# Nanobody Variants Against a Bacterial Methyltransferase Domain

The target is the S-adenosylmethionine-dependent methyltransferase domain-containing protein from Bacteria.

Target sequence: MPEFDIIVLDPPSLAVRRGDVKASAGGYKFLNLHALRALKPAGLLLTFCCSQHLSLDLFQKIIFGAAVDSGRKVQLLKRVGHPLDHPVSLHHPEGEYLKGLLLNVLE

Starting nanobody, numbered sequentially along the chain: EVQLVESGGGLVQAGGSLRLSCVASGITISNRLMAWYRQPPGNERDWVATIYRSLTDYADSVKGRFTVSRDNAKNTLYLQMNSLEPEDTATYYCWDFRNSIWGQGTLVTVSS

The two are predicted to dock like this:
């Protein structure tokens, strides 16, 4: 039953090694699929990935797959994948790996 | 140190059943995102099932035949495989998303 207006999904990194990217994609897809199913119409999903092995392009493709599987009409409102959007430590450029998408579930 | 050890594989006739186990050490599997994958001979690893709390998802090829579950007291993830088909022949791996850790695998061979 859809019961939420807003979900923020910020899991820990699910991709530690380059060879595990396919498996990690499945985890992100699973979490986002269930988040989309839980949102009311007009609901918002802010979803993050902090893995150094998943590009913003790949992350968006994963979320697209989750949206298709959910049967929901989903609109991408904003992408967050550049350090300017998330300030980073000068000694640890983890911000270069932090990727975010803001999604609206239309129906 | 984190380790996942799969067991329960073997030779089984088509239509048969097996239950695979994945014993975890160095982590507690309660409330963790975990999955089963399989690698058919000469092929890539394919996703089988994922579990998080009460939520489960399955690959279309195994829906209705396979059930993923866990026993938190034994820190063990299970895969109950029913109505096995020769196409289910593969090495089965459990996977912990958070640590990106595979087990060493357990071989399942389904004969016709």

Every structure and every verdict on binding below is computed; none has been measured.

## 1. Leu55His, Trp95Arg and Ser100Gln

These three mutations together are predicted to impair binding severely, so the starting design remains the best design so far. Before the change, Leu55 in CDR2 packs on the target's Phe30 and His34. In CDR3, Trp95 lies against Asp20 and Ala23, while the side chain of Ser100 hydrogen-bonds to the backbone of Val16. With the mutations, the model finds no placement it trusts. Arg95 probably suits the small, nonpolar Ala23 less well than a broad aromatic ring, but the three effects cannot be separated.

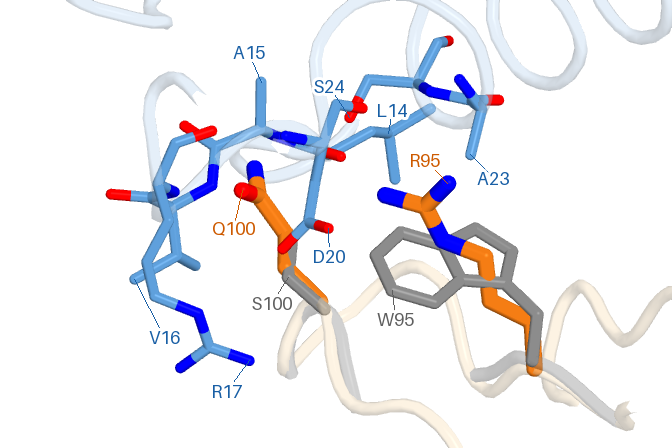
Close-up of Trp95Arg and Ser100Gln laid onto the earlier design's pose, old side chains gray, new ones orange and target residues blue, including Asp20, Ala23 and Val16. Throughout, dashed lines are the polar contacts of just the one model drawn; the description keeps to bonds found in a majority of the models.

## 2. Leu33Thr

This single mutation in CDR1 is expected to hurt binding badly, and Leu33 is kept. Leu33 rests on Gly27, Phe30 and Leu31 of a target helix. Thr33 leaves the model without a reliable pose. A likely reason is that threonine is smaller and more polar, so it offers less greasy surface to Phe30 and Leu31.

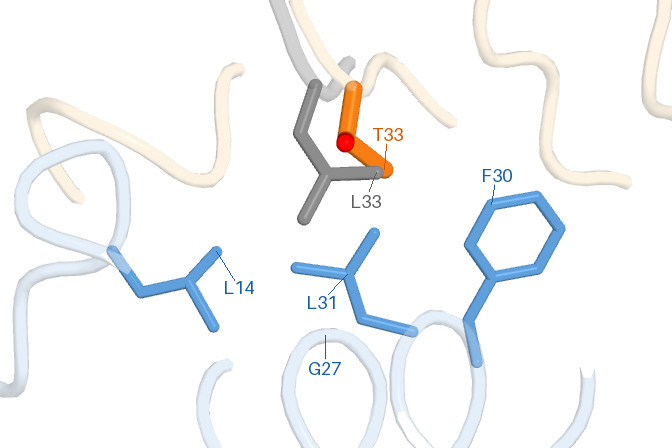
Close-up of Leu33Thr with the target's Leu14, Gly27, Phe30 and Leu31.

## 3. Thr50Tyr

Tyrosine at this CDR2 position is predicted to improve binding, and the variant becomes the best design so far. Thr50 touches only the target's Phe30. Tyr50 keeps that contact, adds packing on Gly26 and Gly27, and hydrogen-bonds through its side chain to the backbone of both glycines. The surroundings shift too: Trp95 trades Asp20 for Ser24, Phe97 gives up Gly26 but gains Tyr28 and Leu31, and Leu55 lets go of Phe30. The gain plausibly comes from a side chain that is both aromatic and able to hydrogen-bond, beside glycines that have no side chains to block it.

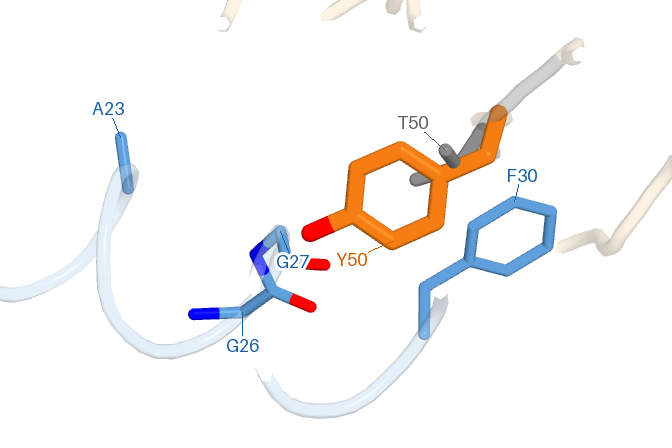
Close-up of Thr50Tyr with the target's Ala23, Gly26, Gly27 and Phe30.

## 4. Leu33Asp, Tyr50Leu and Tyr52Gly

The trio underperforms in silico by a wide margin, and none of it is carried forward. All three positions face the same target helix: Leu33 on Gly27, Phe30 and Leu31, Tyr50 on Gly26, Gly27 and Phe30, and Tyr52 on Phe30 and Leu31. No dependable pose survives. Together the mutations put a charge on a nonpolar patch and remove two aromatic rings, which may explain the loss, though not how much each one contributes.

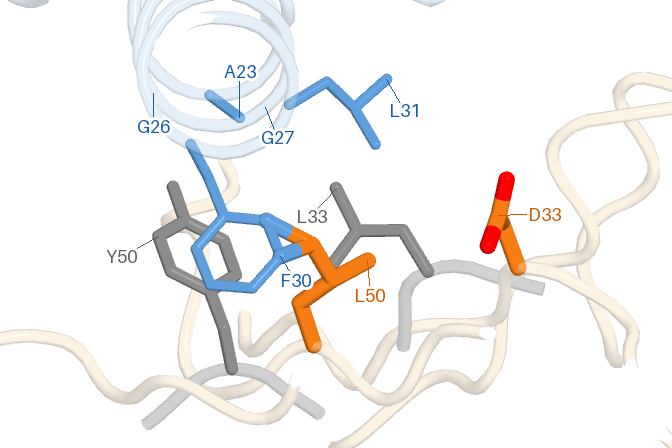
Close-up of Leu33Asp and Tyr50Leu with the target's Ala23, Gly26, Gly27, Phe30 and Leu31.

## 5. Leu33Phe

Phenylalanine in place of Leu33 is predicted to bind much worse, so leucine stays. The listed contacts hardly show why: Phe33 still packs on the target's Gly27, Phe30 and Leu31, and the only recorded loss is Phe97's contact with Ser24. The larger ring may crowd a space that leucine fills comfortably, but the contacts alone do not account for so large a drop.

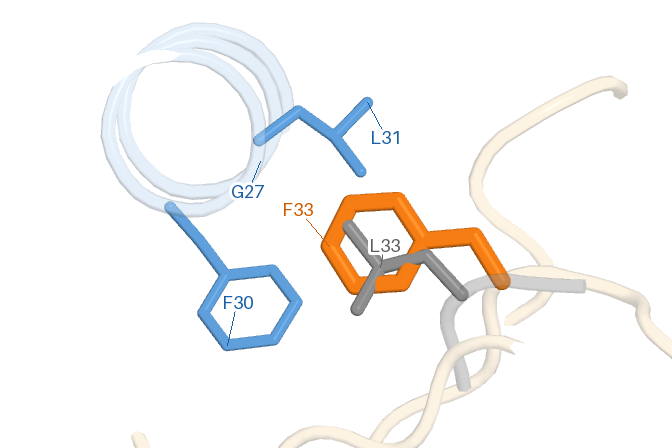
Close-up of Leu33Phe with the target's Gly27, Phe30 and Leu31.

## 6. Ser100Ile

This CDR3 mutation is expected to hurt, and the best design so far keeps its serine. In that design, Ser100 hydrogen-bonds to the target's Arg17 through its backbone and also to Asp20. Ile100 has neither bond and packs on Gly19 instead. Isoleucine's side chain cannot hydrogen-bond, which probably makes it a poor partner for this polar stretch of the target.

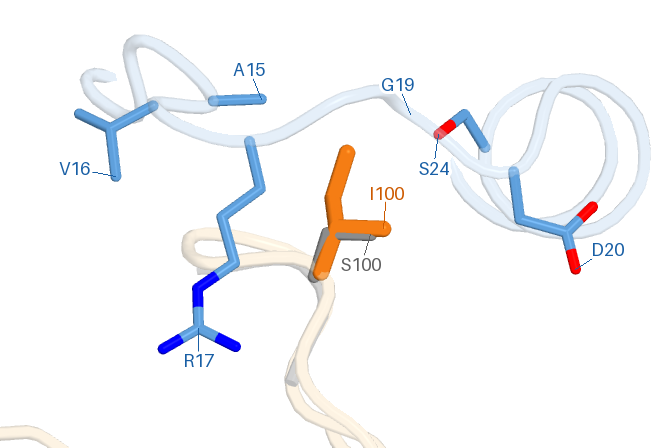
Close-up of Ser100Ile with the target's Ala15, Val16, Arg17, Gly19, Asp20 and Ser24.

## 7. Leu33Ile, Ser100Arg and Ile101Val

Combined, these mutations are predicted to impair binding heavily, and all three are dropped. Leu33 had its helix contacts with Gly27, Phe30 and Leu31, Ser100 its hydrogen bonds to Arg17 and Asp20, and Ile101 only a marginal touch on Arg17. The variant yields no pose the model stands behind. Arg100 would bring a second positive charge close to the target's Arg17, a plausible source of trouble, but the combination hides which mutation matters most.

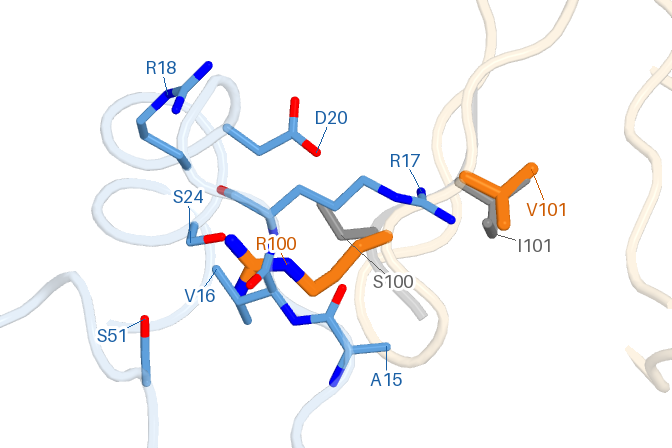
Close-up of Ser100Arg and Ile101Val laid onto the earlier design's pose, with the target's Val16, Arg17, Arg18 and Asp20.

## 8. Thr56Leu, Asn99Thr and Ser100His

This triple variant outperforms its predecessor in silico and becomes the best design so far, with all three mutations carried forward. The side chain of His100 hydrogen-bonds to the target's Ser13 and to the backbone of Leu14, and it packs on Leu14, Val16 and Asp20. It replaces Ser100's bonds to Arg17 and Asp20. Thr99 now packs on Leu14, where Asn99 only grazed the loop. Leu56 has no lasting contact, and Thr56 had little. Nearby, Phe97 reaches Pro11 and the backbone of Arg98 bonds to that of Leu14, while Trp102 loses its hydrogen bond to Asp20. Histidine's ring, which can both pack and hydrogen-bond, probably suits this loop, but the benefit belongs to the trio as tested.

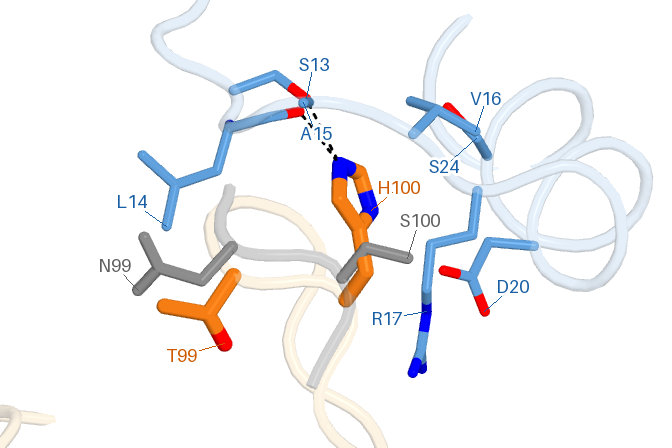
Close-up of Asn99Thr and Ser100His with the target's Ser13, Leu14, Val16, Arg17 and Asp20.

## 9. Tyr50Leu

Now tested alone, leucine at position 50 is predicted to bind far worse, and Tyr50 is retained. Tyr50 had packed on the target's Gly26, Gly27 and Phe30 and hydrogen-bonded to the backbone of the two glycines. With Leu50 the model commits to no pose. Leucine is greasy but has neither an aromatic ring nor a hydroxyl, so it cannot make those hydrogen bonds.

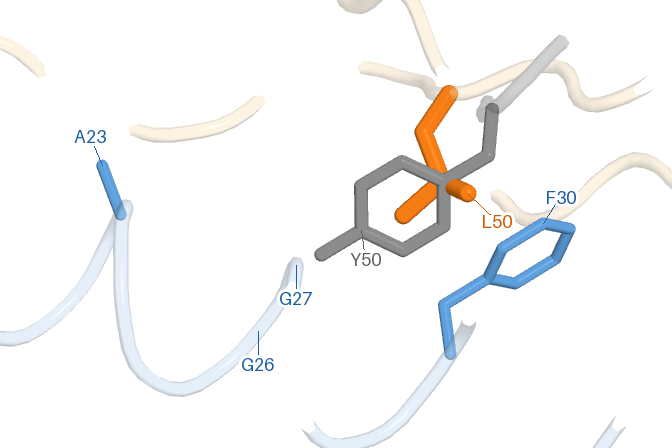
Close-up of Tyr50Leu with the target's Ala23, Gly26, Gly27 and Phe30.

## 10. Phe97Tyr

Adding one hydroxyl to this CDR3 ring is expected to hurt binding greatly, so Phe97 remains. Phe97 sits among the target's Pro11, Ser13, Ser24, Gly27, Tyr28 and Leu31. Tyr97 keeps the last three and picks up Pro12, but loses the others. Elsewhere, Trp102 regains its hydrogen bond to Asp20, while Asp57 loses its own to His34. The extra polar group may fit poorly in a largely nonpolar pocket.

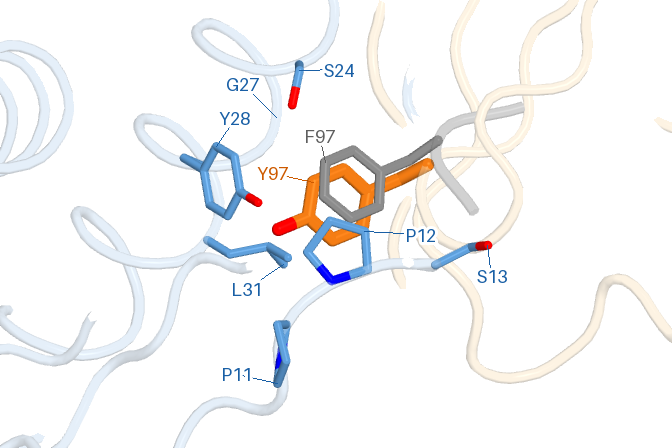
Close-up of Phe97Tyr with the target's Pro11, Pro12, Ser13, Ser24, Gly27, Tyr28 and Leu31.

## 11. Tyr50Phe, Tyr52Lys and Asp57Asn

This CDR2 trio underperforms in silico by a large margin and is set aside. Tyr50 supplies hydrogen bonds to the backbone of the target's Gly26 and Gly27, Tyr52 packs on Phe30 and Leu31, and Asp57 packs on Phe30 and hydrogen-bonds to His34. The variant has no trustworthy pose. Phe50 keeps the ring but lacks the hydroxyl, and Lys52 swaps an aromatic surface for a charged chain. Either could contribute, and the test does not separate them.

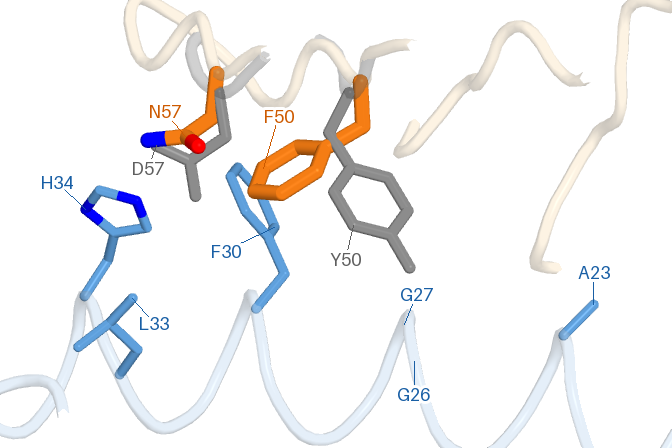
Close-up of Tyr50Phe and Asp57Asn laid onto the earlier design's pose, with the target's Gly26, Gly27, Phe30 and His34.

## 12. Leu55Gly, Phe97Tyr and Arg98Gly

The three mutations are jointly predicted to impair binding severely, and the best design so far is unchanged. Leu55 packs on the target's His34, Phe97 fills its pocket between loop and helix, and Arg98 packs on Pro12 while its backbone bonds to that of Leu14. None of this is confidently modelled afterwards. Phe97Tyr already does great harm alone; the two glycines also remove side-chain contact, but their share is unknown.

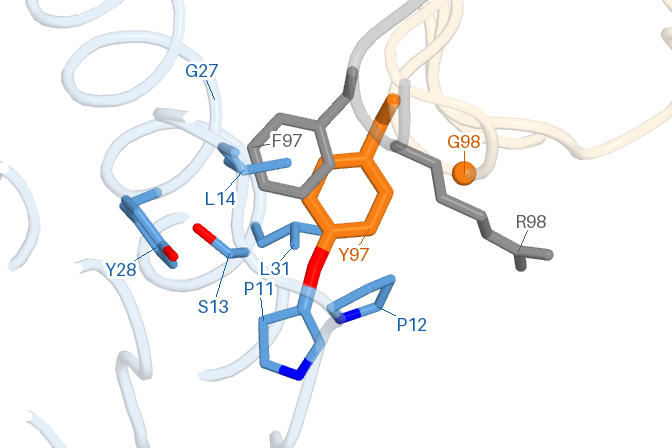
Close-up of Phe97Tyr and Arg98Gly with the target's Pro11, Pro12, Leu14, Tyr28 and Leu31.

## 13. Tyr50Trp

Tryptophan at position 50 is predicted to bind much worse, and tyrosine holds its place. The packing on Gly26, Gly27 and Phe30 and the hydrogen bonds to the glycine backbone give way to an unresolved pose. Tryptophan is aromatic too, but it is bulkier and has no hydroxyl, so it is probably a poor substitute here.

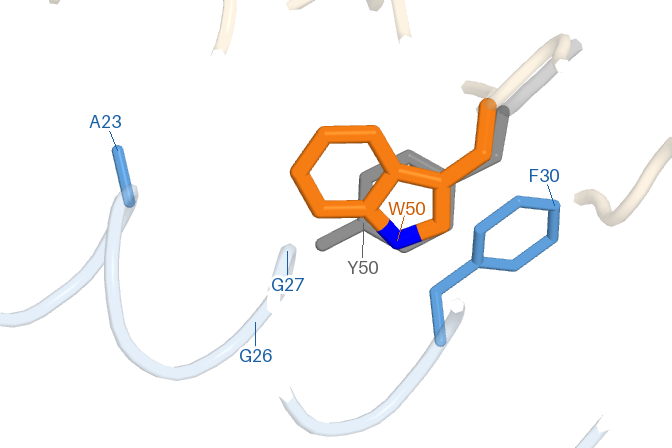
Close-up of Tyr50Trp with the target's Ala23, Gly26, Gly27 and Phe30.

## 14. Trp95Tyr

Exchanging one aromatic residue for another in CDR3 is expected to hurt binding substantially, and Trp95 stays. Trp95 packs on the target's Ala23 and Ser24, whereas Tyr95 gives no pose worth trusting. The smaller ring likely covers less of this surface, though with no reliable contacts to compare, that remains a guess.

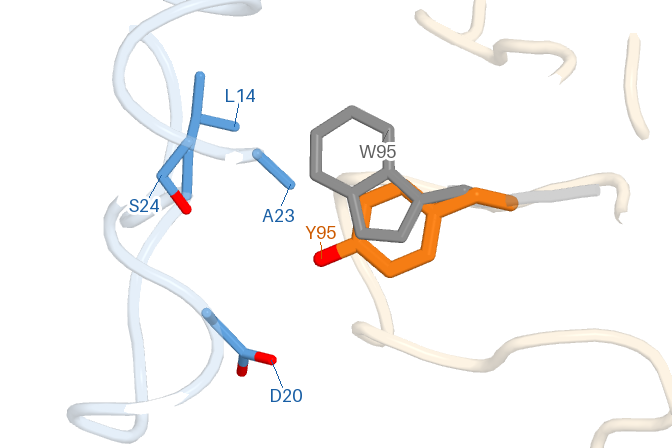
Close-up of Trp95Tyr with the target's Leu14, Asp20, Ala23 and Ser24.

## 15. Phe97Leu

Leucine here is predicted to impair binding strongly, so Phe97 is kept again. Leu97 holds on to the target's Gly27 and Tyr28 but loses Pro11, Ser13, Ser24 and Leu31. Other losses accompany it: the salt bridge from Glu44 to Lys22, Asp57's hydrogen bond to His34, and the backbone pairing of Arg98 with Leu14. A smaller, non-aromatic side chain probably leaves the pocket underfilled.

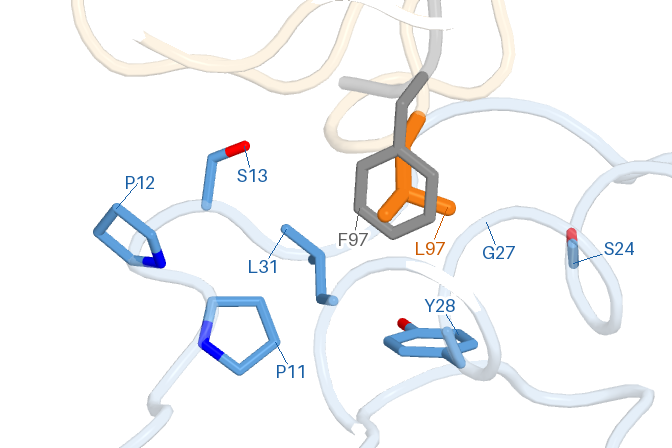
Close-up of Phe97Leu with the target's Pro11, Ser13, Ser24, Gly27, Tyr28 and Leu31.

## 16. His100Lys

Lysine in place of His100 underperforms in silico by a wide margin, and histidine is retained. Lys100 still packs on the target's Val16 and Asp20 but loses the hydrogen bonds to Ser13 and the Leu14 backbone, along with the packing on Leu14. Thr99 leaves Leu14 as well, and Asp57 loses its bond to His34. Lysine's flexible, charged chain is probably a weaker match for Leu14 than histidine's ring.

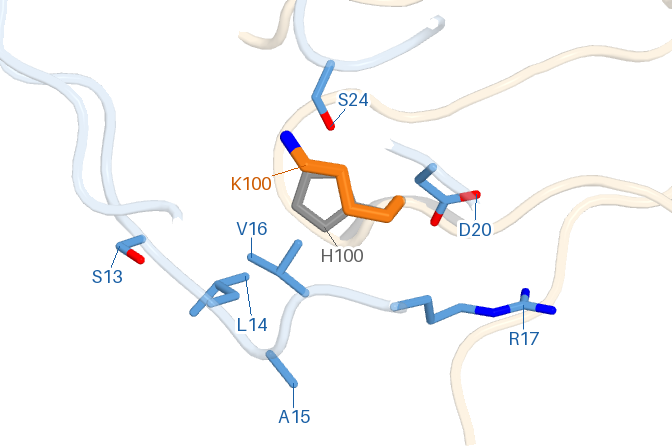
Close-up of His100Lys with the target's Ser13, Leu14, Val16, Arg17 and Asp20.

## 17. Tyr52Trp

This CDR2 mutation is predicted to bind worse, and Tyr52 is kept. Trp52 packs on the same target residues, Phe30 and Leu31. The one recorded loss is nearby, where Asp57 no longer hydrogen-bonds to His34. The bulkier ring may disturb its neighbor, but the contacts do not prove it.

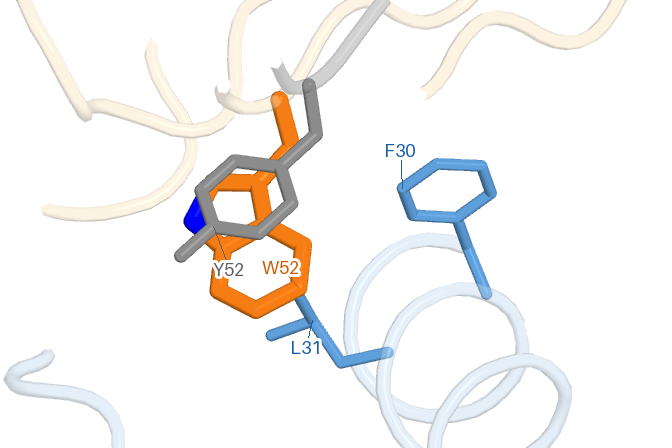
Close-up of Tyr52Trp with the target's Phe30 and Leu31.

## 18. Asp57Asn

Replacing this CDR2 aspartate is expected to hurt binding greatly, so Asp57 remains. It packs on the target's Phe30 and hydrogen-bonds to His34; with Asn57, no pose is convincing. Asparagine is nearly the same size and can still hydrogen-bond, so the lost negative charge is the likeliest reason.

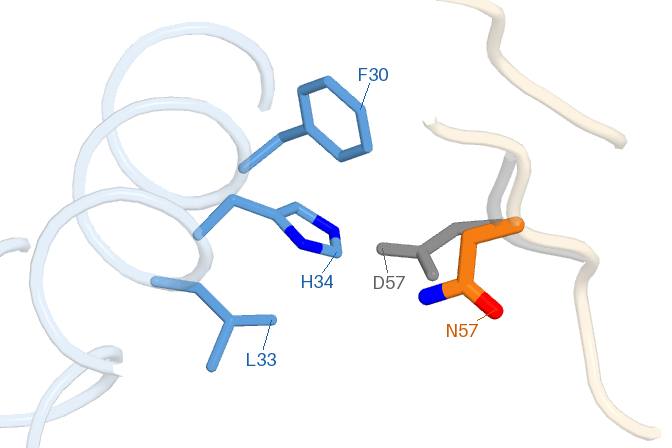
Close-up of Asp57Asn laid onto the earlier design's pose, with the target's Phe30, Leu33 and His34.

## The overall best design

The overall best is the eighth variant, which carries Thr50Tyr, Thr56Leu, Asn99Thr and Ser100His. It is predicted to bind far better than the starting design, with moderate confidence in the modelled interface.

Final sequence: EVQLVESGGGLVQAGGSLRLSCVASGITISNRLMAWYRQPPGNERDWVAYIYRSLLDYADSVKGRFTVSRDNAKNTLYLQMNSLEPEDTATYYCWDFRTHIWGQGTLVTVSS

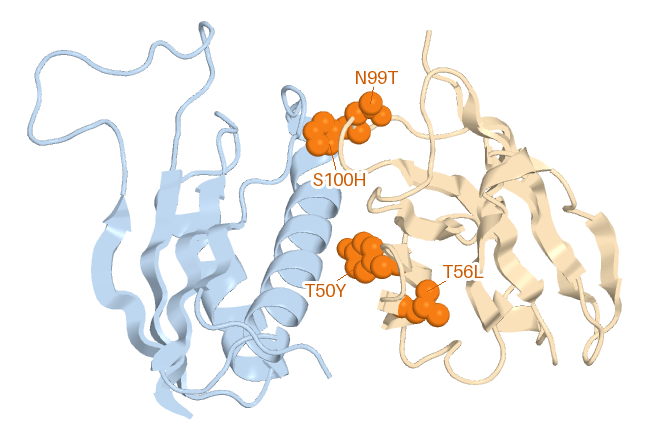
The whole final complex, target pale blue and binder pale orange, with the side chains that differ from the start shown as orange spheres.

## What this target wants from a binder

The predictions favor a mostly nonpolar, closely fitted surface against the helix from Lys22 to His34, with hydrogen bonds at its edges. Position 50 wants tyrosine, which combines a ring with a hydroxyl; leucine and tryptophan each fail alone, and phenylalanine fails in a combination. Position 33 wants leucine: threonine and phenylalanine each do great harm, while aspartate and isoleucine were tried only in groups.

Position 97 favors phenylalanine, with neither an added hydroxyl nor a smaller side chain tolerated. Position 95 favors tryptophan over tyrosine, and position 52 tyrosine over tryptophan. At position 57, aspartate's negative charge appears to matter beside His34.

Against the loop from Pro11 to Arg17, position 100 does best with a side chain that can both pack and hydrogen-bond. Histidine fits that description, though it arrived with two other mutations; lysine in its place, and isoleucine in place of the earlier serine, are both predicted to bind worse. Leu55 was changed only in combinations, so its own importance stays open, as does that of Glu44, whose salt bridge to Lys22 was never tested directly.

What the predictions advise against is swapping these side chains for seemingly similar ones, or placing charge on the nonpolar patch around Phe30 and Leu31.